Mutating a minibinder against a DUF2087 protein

The target is a DUF2087 domain-containing protein from a Bacillota bacterium, or possibly one domain of it: MMDLLRQELKDYMDSEDRLLVWPCGRRYRDLALEYIASKFETGRSYTLQEVNAIINRFHSFDQAAMLRSELFENGLLDCTSDGSEYWKVGP

The starting binder has 87 residues: SLRKLGVDYKKIQDALLEANLSPEEKLKFVKEGKKTLKAMRKLVKILKKNAKDKKGKKFYKSREKVIKAKEDFLKDVEKKAKKELAQ

Computed backbone of the complex, before any changes:
């Protein structure tokens, strides 16, 4: 799974496994979000600061808030109503 | 429609991700994005209130979380643009 994602995204990645750019096409945007989501552990609770730290480790264009909004929109991330806890959706 | 508002917002987000915008241009797009998200939030509240079952209410609660995350993005852009103007 991860090797296939990395192969599909290779033109958008640096040598440190960071996304270099927010892709132009919907297909590659979906793959990029799945890639970032794959860096979260299932069943673990995160603070907002921890979520941002993970997102920032795996992209290099300073858009953690935008990427977080896309993760929510695509059903990959969820949180409590007060924003105190975040978690990865799904397996 | 909620779909049209979503498309309108995504155009604004794409414009804000462009590297060559001045801070003044960024603030202009942030203002328009806030208007779009406000309209989306109003519509989602109505749709959530009128939802027939728990599945529908859960769906619109999810949409409210998405809107909140988009508002956070616009706040971040706004903060950075205002900082640039103050320098």
């Amino acid at each position: 799974m991860m090797d296939l994602l990395r192969q599909e995204l290779k033109d958008y990645m640096d040598s440190e496994d960071r996304l270099l750019v927010w892709p132009c096409g919907r297909r590659y945007r979906d793959l990029a979000l799945e890639y970032i989501a794959s860096k979260f552990e299932t069943g673990r609770s995160y603070t907002l600061q921890e979520v941002n730290a993970i997102i920032n480790r795996f992209h290099s264009f300073d858009q953690a808030a935008m990427l977080r909004s896309e993760l929510f929109e695509n059903g990959l991330l969820d949180c409590t109503s007060d924003g105190s806890e975040y978690w990865k959706v799904g397996p | 429609s909620l779909r049209k508002l979503g498309v309108d917002y995504k155009k604004i987000q794409d414009a804000l991700l462009e590297a060559n915008l001045s801070p003044e241009e960024k603030l202009k797009f942030v203002k328009e994005g806030k208007k779009t998200l406000k309209a989306m939030r109003k519509l989602v509240k109505i749709l959530k209130k009128n939802a027939k079952d728990k599945k529908g209410k859960k769906f619109y609660k999810s949409r409210e979380k998405v809107i909140k995350a988009k508002e956070d993005f616009l706040k971040d852009v706004e903060k950075k643009a205002k900082k640039e103007l103050a320098q």

The target site comprises R29, A65, M66, R68, S69, E70, F72 and E73 in helices, D78, C79 and Y86 in strands, and W22, D62, Q63, T80, S81 and D82 in loops. The binder meets it with helices 1 and 3. All structures and changes in binding described here are computed, and none is measured.

Each step mutates the reference, the best design so far, which at first is the starting binder. The two chains share many residue numbers, so target residues are always marked as such, and all others belong to the binder.

Step 1. In helix 3, V66 rests against target F72 and E73, and D72 forms a salt bridge with target R68. What do V66Y and D72W do?

Prediction: The variant is expected to be a much weaker binder, and the model cannot place it reliably. Two large rings may crowd the interface, and tryptophan cannot keep the salt bridge. The reference stays.

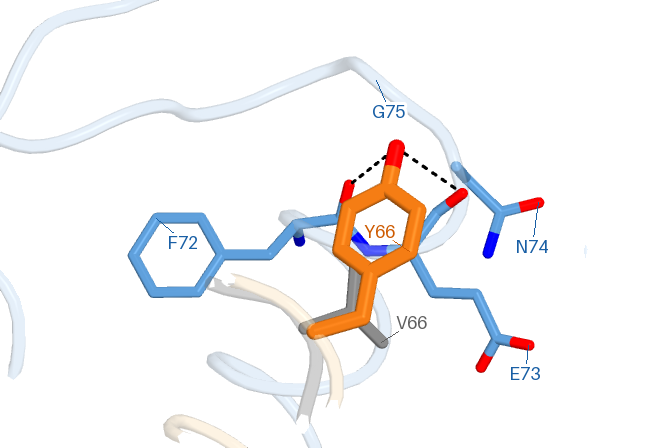
V66Y beside target F72, E73, N74 and G75, with the old side chain gray, the new one orange and target residues blue. Here and below, any dashes link polar atoms that lie close in one sampled model; the text follows the consensus of the predictions, so the two can differ.

Step 2. Also in helix 3, S62 has no lasting contact, R63 hydrogen-bonds to the backbone of target E73, and F73 lies against target A65 and M66. How does a variant with S62R, R63Q and F73W fare?

Prediction: Predicted binding is greatly reduced, with no dependable bound structure. Tryptophan may be too large for the phenylalanine's place, though the other mutations could also be responsible. None is kept.

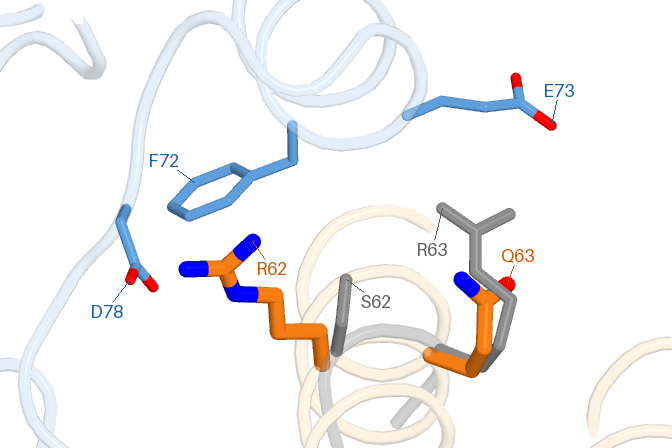
R63Q and S62R, overlaid on the reference pose, near target F72, E73 and D78.

Step 3. V7 in helix 1 makes no regular contact, while R63 has its hydrogen bond to the target E73 backbone. What follows from V7D and R63K?

Prediction: Predicted binding is essentially unchanged, and the reference stands. Neither D7 nor K63 engages the target steadily, which suggests that the arginine's hydrogen bond is dispensable.

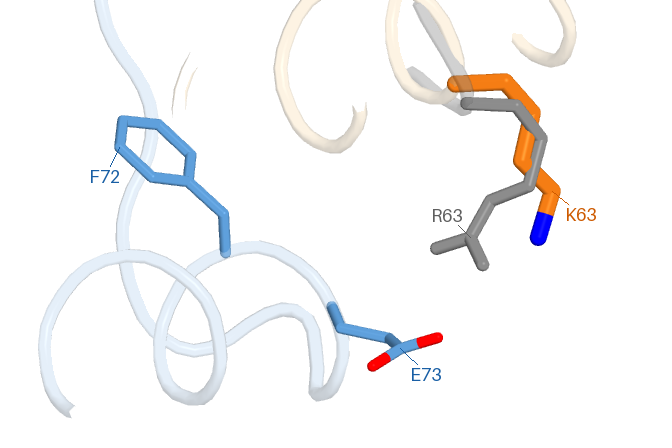
R63K near target F72 and E73.

Step 4. L17 in helix 1 touches target Q63 and M66, V66 touches target F72 and E73, and R63 reaches the target E73 backbone. What is the effect of L17V, R63K and V66L?

Prediction: The variant is far inferior by the score and is dropped. V17 touches target W22 and M66, L66 keeps the valine's partners, K63 lets go, and D76 settles against target A65. Helix 1 loses the salt bridges from K10 to target E73 and from D14 to target R29, along with the packing of Q13 on target M66. The altered nonpolar side chains may shift the binder enough to loosen that helix.

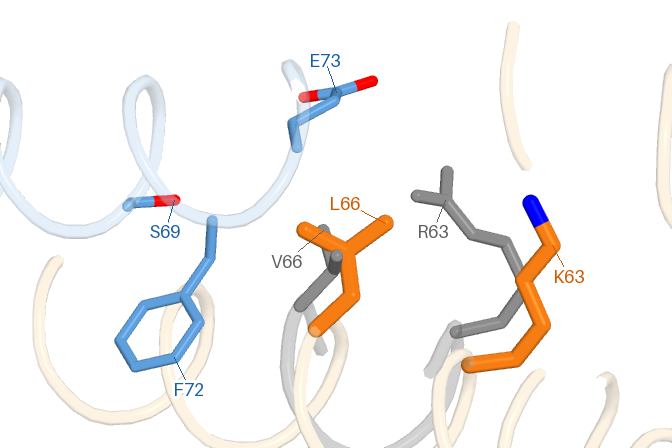
V66L and R63K with target S69, F72 and E73.

Step 5. L43 in helix 2 has no steady target partner, K70 in helix 3 pairs with target E73, and F73 covers target A65 and M66. What happens with L43E, K70L and F73Y?

Prediction: The model finds binding far less likely and settles on no clear arrangement. Leucine removes a charge pair, tyrosine brings a hydroxyl to a nonpolar patch, and glutamate might disturb the binder's fold. Their shares cannot be separated, and the reference remains.

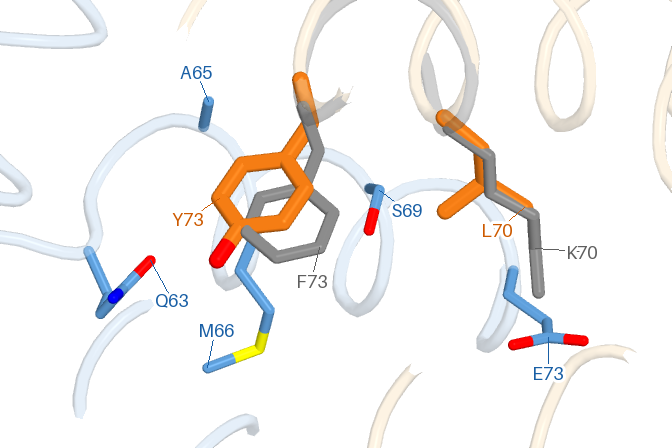
F73Y and K70L, superimposed on the reference pose, with target Q63, A65, M66, S69 and E73.

Step 6. Along helix 3, R63 bonds to the target E73 backbone, A69 sits against target S69 and F72, and K80 forms a salt bridge with target D62. How do R63N, A69V and K80P change binding?

Prediction: The set is predicted to weaken binding severely and is discarded. No trustworthy complex emerges. Proline is a natural suspect, since it disrupts helices and also removes the charge, but branched valine is a modest helix former too.

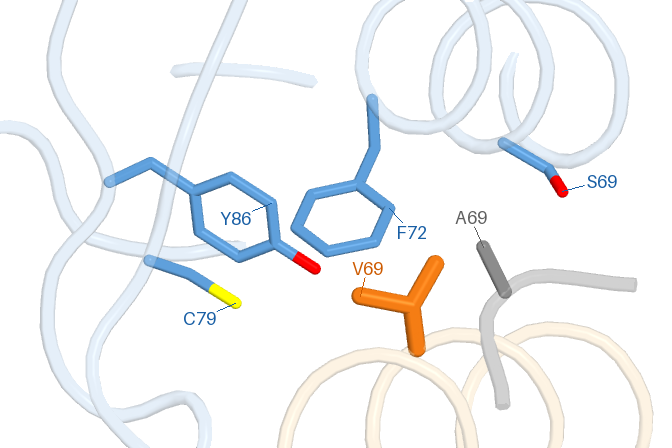
A69V among target S69, F72, C79 and Y86.

Step 7. K10 in helix 1 forms salt bridges with target E70 and E73, and F73 rests on target A65 and M66. What comes of K10E and F73G?

Prediction: A much weaker binder is expected, with its position on the target unresolved. Glutamate probably repels the acids that lysine attracted, while glycine removes the ring and makes the helix more flexible. Neither is kept.

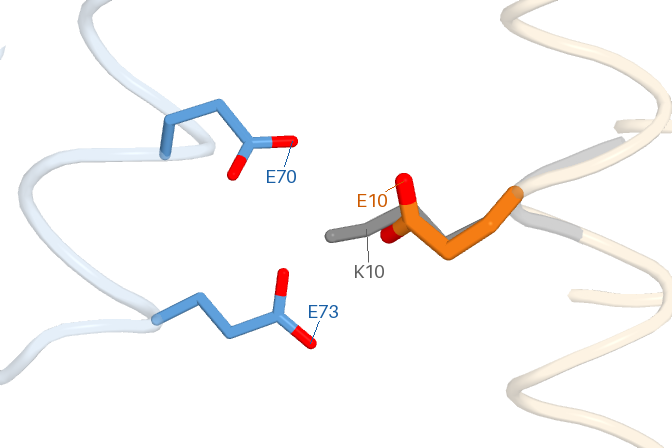
K10E, laid over the reference pose, facing target E70 and E73.

Step 8. R63 donates its hydrogen bond to the target E73 backbone, and D76 in helix 3 only grazes target A65. What do R63K and D76E do together?

Prediction: Predicted binding is improved, and this variant becomes the reference. K63 has no lasting contact and E76 still only grazes target A65, so the contacts do not explain the gain. The neutral result with R63K in step 3 points tentatively to D76E, perhaps because glutamate favors a helix more than aspartate does.

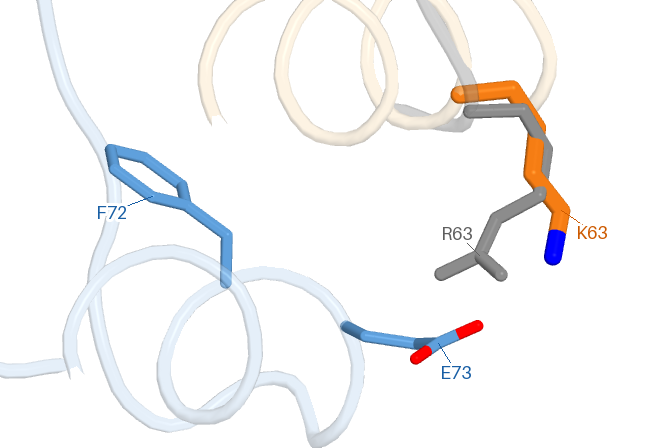
R63K alongside target F72 and E73.

Step 9. S62 has no regular partner, and V66 leans on target F72 and E73. How does the new reference respond to S62N and V66Q?

Prediction: Binding becomes much less likely, by the model, and no bound position is well supported. A polar amide may replace the valine's nonpolar packing poorly in this setting, although S62N could contribute. The reference is retained.

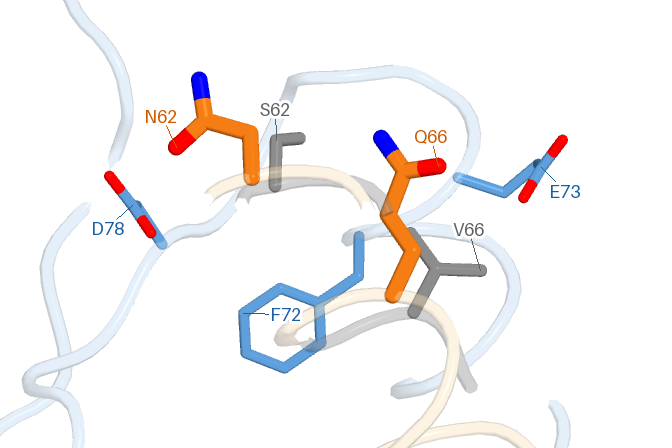
V66Q and S62N near target F72, E73 and D78.

Step 10. V66 contacts target F72 and E73, and K70 forms a salt bridge with that same glutamate. What is the result of V66Q with K70R?

Prediction: Predicted binding is sharply reduced, the placement is unreliable, and the pair is set aside. Arginine preserves the positive charge, so the loss of valine, shared with step 9, is the likelier cause.

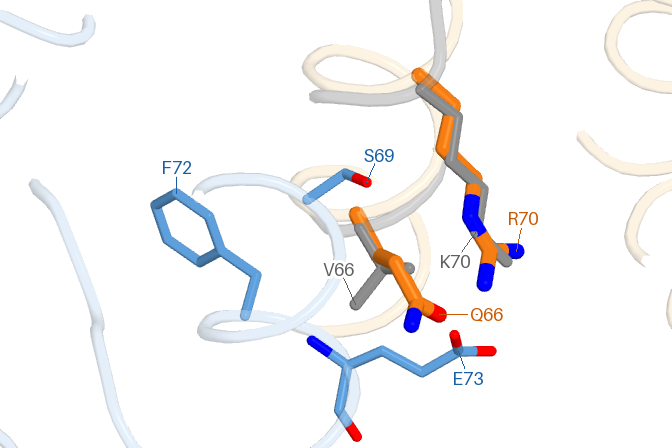
V66Q and K70R, overlaid on the reference pose, with target S69, F72 and E73.

Step 11. In the current reference, L17 nestles against target W22, Q63 and M66, and K80 pairs with target D62. What about L17Y and K80R?

Prediction: The variant is far inferior by the score, with no convincing complex, and is not kept. Tyrosine's length and hydroxyl may fit the leucine's niche badly, though arginine could also alter the charge pair's geometry.

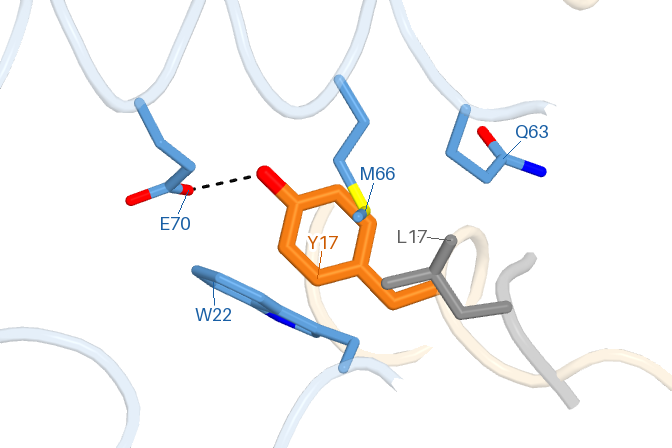
L17Y among target W22, Q63, M66 and E70.

Step 12. K10 pairs with target E70 and E73. K65 in helix 3 forms a salt bridge with target D78, lies against target C79 and hydrogen-bonds to its backbone. V66 touches target F72 and E73. What do K10N, K65Y and V66R do?

Prediction: They are predicted to weaken binding greatly, leaving the binder without a clear position. Two lysines that complement target acids are gone, and an arginine elsewhere apparently cannot compensate. The reference holds.

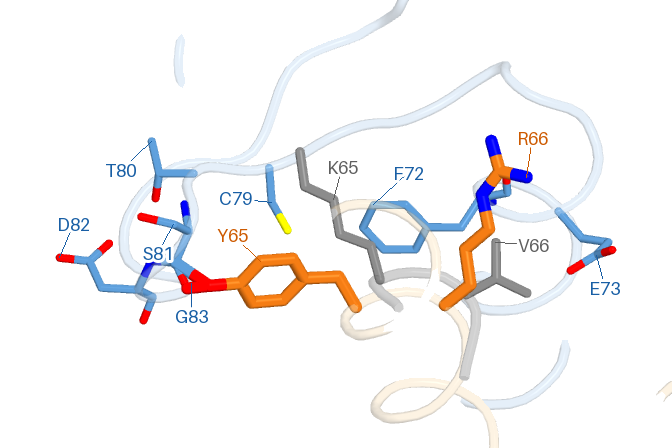
K65Y and V66R with target F72, E73, C79, T80, S81, D82 and G83.

Step 13. A69 sits close to target S69 and F72, and F73 to target A65 and M66. How does the binder fare with A69K and F73W?

Prediction: It is expected to be a far weaker binder, and no credible pose is found. Lysine may bury a charge beside the target's ring, and F73W also featured in the large loss of step 2. Both are dropped.

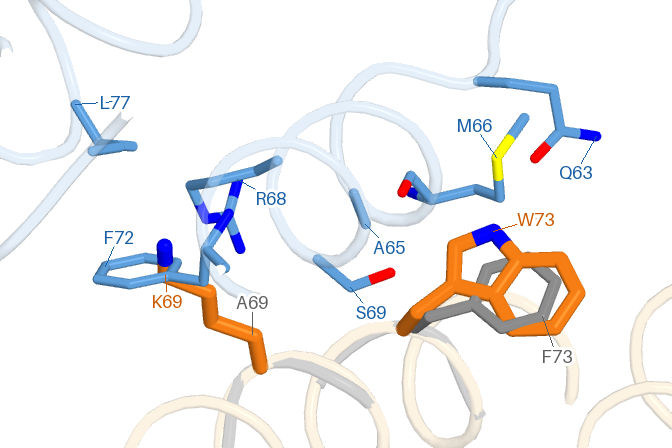
A69K and F73W, superimposed on the reference pose, with target Q63, A65, M66, R68, S69, F72 and L77.

Step 14. V66 touches target F72 and E73, A69 touches target S69 and F72, and K70 pairs with target E73. What follows from V66Q, A69L and K70R?

Prediction: The combination is predicted to strengthen binding and becomes the reference. L69 keeps the alanine's partners and reaches target Y86, Q66 lies against target F72, and R70 maintains the salt bridge. K65 gains contact with target S81 and K80 gains a hydrogen bond to the target D62 backbone, while D72 loses its salt bridge with target R68.

This variant differs from that of step 10 only by A69L, so leucine accounts for the reversal. It probably fills nonpolar space that alanine leaves open between the target's aromatic rings. Whether the other two mutations help is unknown.

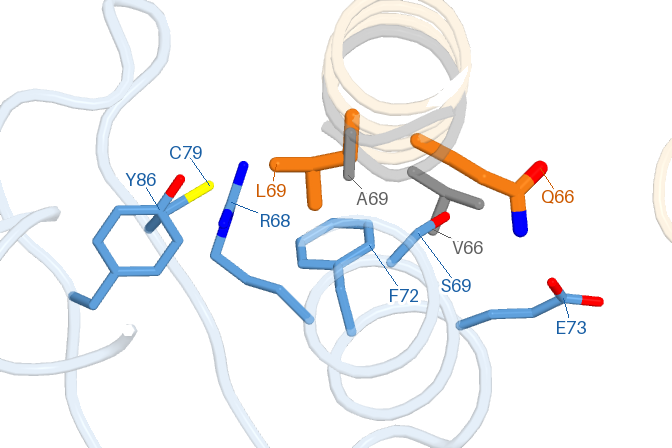
A69L and V66Q with target R68, S69, F72, E73, C79 and Y86.

Step 15. R70 now pairs with target E73, and D72 just brushes target A65 and R68. What is the effect of R70E and D72F?

Prediction: Predicted binding is heavily reduced, with no reliable docking, so the reference stays. Reversing the charge probably turns attraction to target E73 into repulsion, and the added ring may be a further burden.

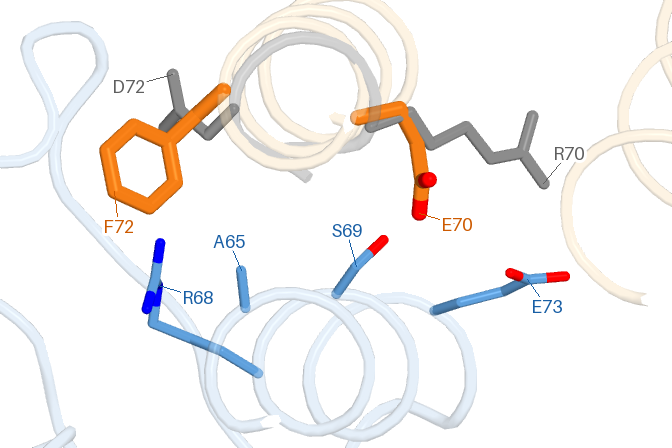
R70E and D72F, laid over the reference pose, near target A65, R68, S69 and E73.

Step 16. S62 has only slight contact with target F72, L69 fits against target S69, F72 and Y86, and R70 pairs with target E73. What happens with S62F, L69A and R70K?

Prediction: The variant is inferior by the score and is not adopted. F62 lies against target F72, G75 and D78, K70 keeps the salt bridge, and Q66 gains hydrogen bonds to the backbone of target F72 and E73. However, A69 no longer reaches target Y86, K10 loses target E73, K65 loses target S81, and K80 loses its backbone bond to target D62. The result fits a role for leucine that the new contacts do not replace.

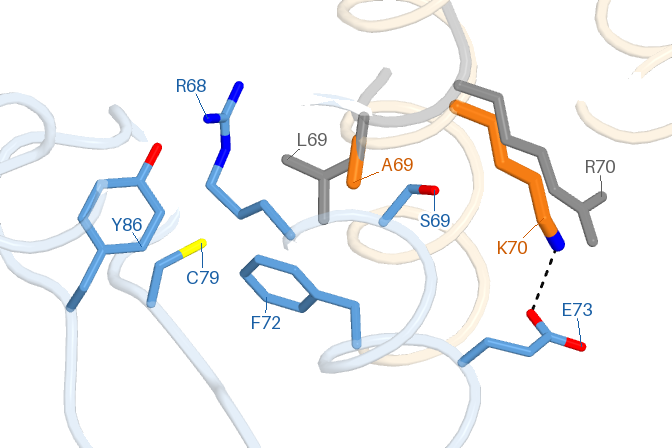
L69A and R70K with target R68, S69, F72, E73, C79 and Y86.

Step 17. Q13 in helix 1 rests on target M66 and hydrogen-bonds to target E70. K68 in helix 3 skims target S81 and D82, and R70 pairs with target E73. What do Q13I, K68D and R70Y do?

Prediction: The variant is much less likely to bind, by the model, which gives it no firm position. Losing a hydrogen bond and a salt bridge while placing an acid near target D82 plausibly spoils the match to this acidic surface. The reference remains.

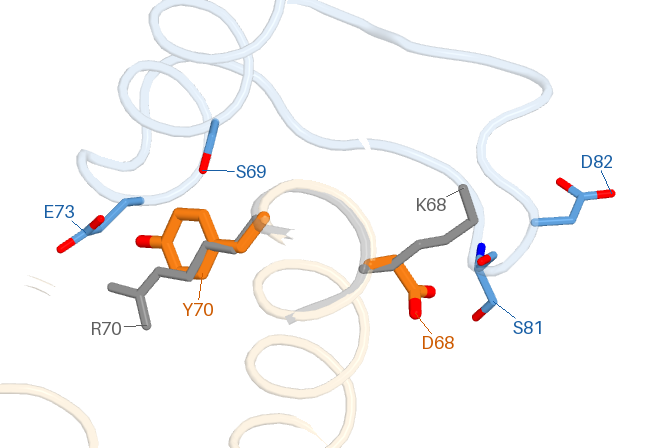
R70Y and K68D, overlaid on the reference pose, near target S69, E73, S81 and D82.

Step 18. R70 pairs with target E73, F73 covers target A65 and M66, and K80 holds target D62 by both side chain and backbone. How do R70K, F73K and K80A fare?

Prediction: A far weaker binder is expected, with no dependable pose, and the set is discarded. Lysine at binder position 70 formed the salt bridge in earlier designs, so the likelier causes are the charge replacing F73 and the lost hold on target D62.

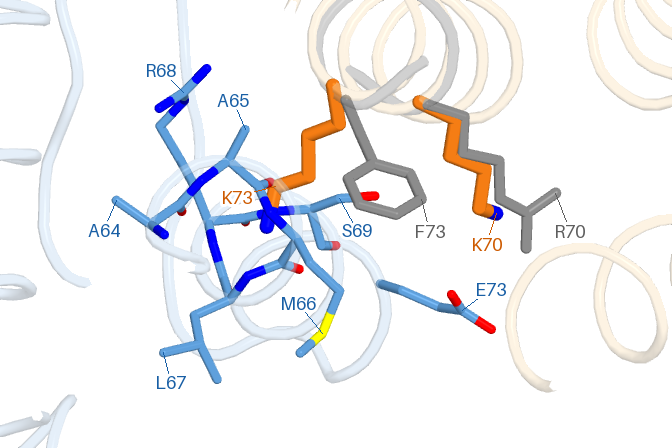
F73K and R70K, superimposed on the reference pose, with target A64 through S69 and E73.

Step 19. L17 touches target Q63 and M66, and S62 grazes target F72. K65 lies along target F72, C79 and S81, pairs with target D78 and bonds to the target C79 backbone. What comes of L17F, S62Y and K65R?

Prediction: Predicted binding is reduced, and the reference is kept. F17 adds contact with target W22, Y62 rests on target F72, and R65 preserves the lysine's interactions, but Q13 no longer packs against target M66. The larger ring at binder position 17 may displace helix 1 a little, though the contacts explain the decline only in part.

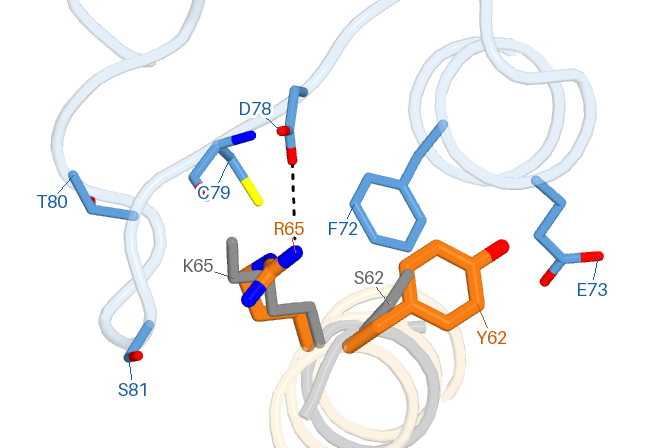
K65R and S62Y with target F72, E73, D78, C79, T80 and S81.

The best design overall is that of step 14, carrying R63K, V66Q, A69L, K70R and D76E. It is expected to be a much stronger binder than the starting design, and its interface is modelled with confidence.

Its sequence is: SLRKLGVDYKKIQDALLEANLSPEEKLKFVKEGKKTLKAMRKLVKILKKNAKDKKGKKFYKSKEKQIKLREDFLKEVEKKAKKELAQ

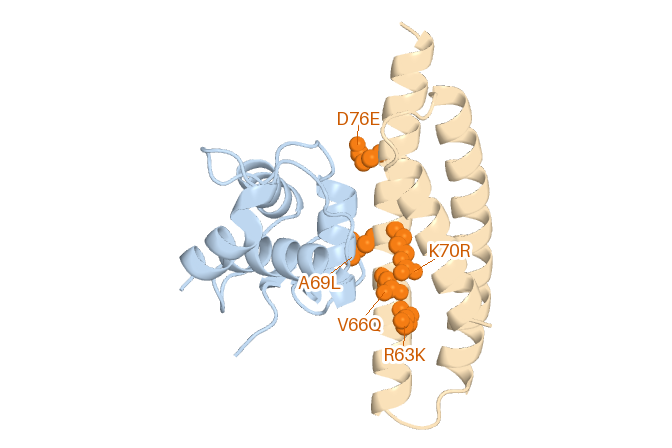
The whole final complex, with the target pale blue, the binder pale orange and side chains that differ from the start shown as orange spheres.

For this target, the predictions favor a nonpolar center bordered by complementary charges. Leucine at binder position 69 has the most direct support, filling the space beside target S69, F72 and Y86. Phenylalanine at 73 covers target A65 and M66, and leucine at 17 meets target Q63 and M66. Position 66 packs against target F72 as valine or, when L69 is present, as glutamine.

Around that center, the predictions favor positive side chains facing the target's acids: K10 for target E70 and E73, K65 for target D78, arginine or lysine at 70 for target E73, and K80 for target D62. Q13 supplies a hydrogen bond to target E70, and D14 an opposite charge for target R29. Lysine at 63 and glutamate at 76 are favored as a pair, despite making little contact.

The predictions argue against removing or reversing those positive charges, replacing F73 or L17, putting proline in helix 3, and adding large rings at 62, 66 or 72. These cautions come from mutations made in groups, so they are less certain for any single position.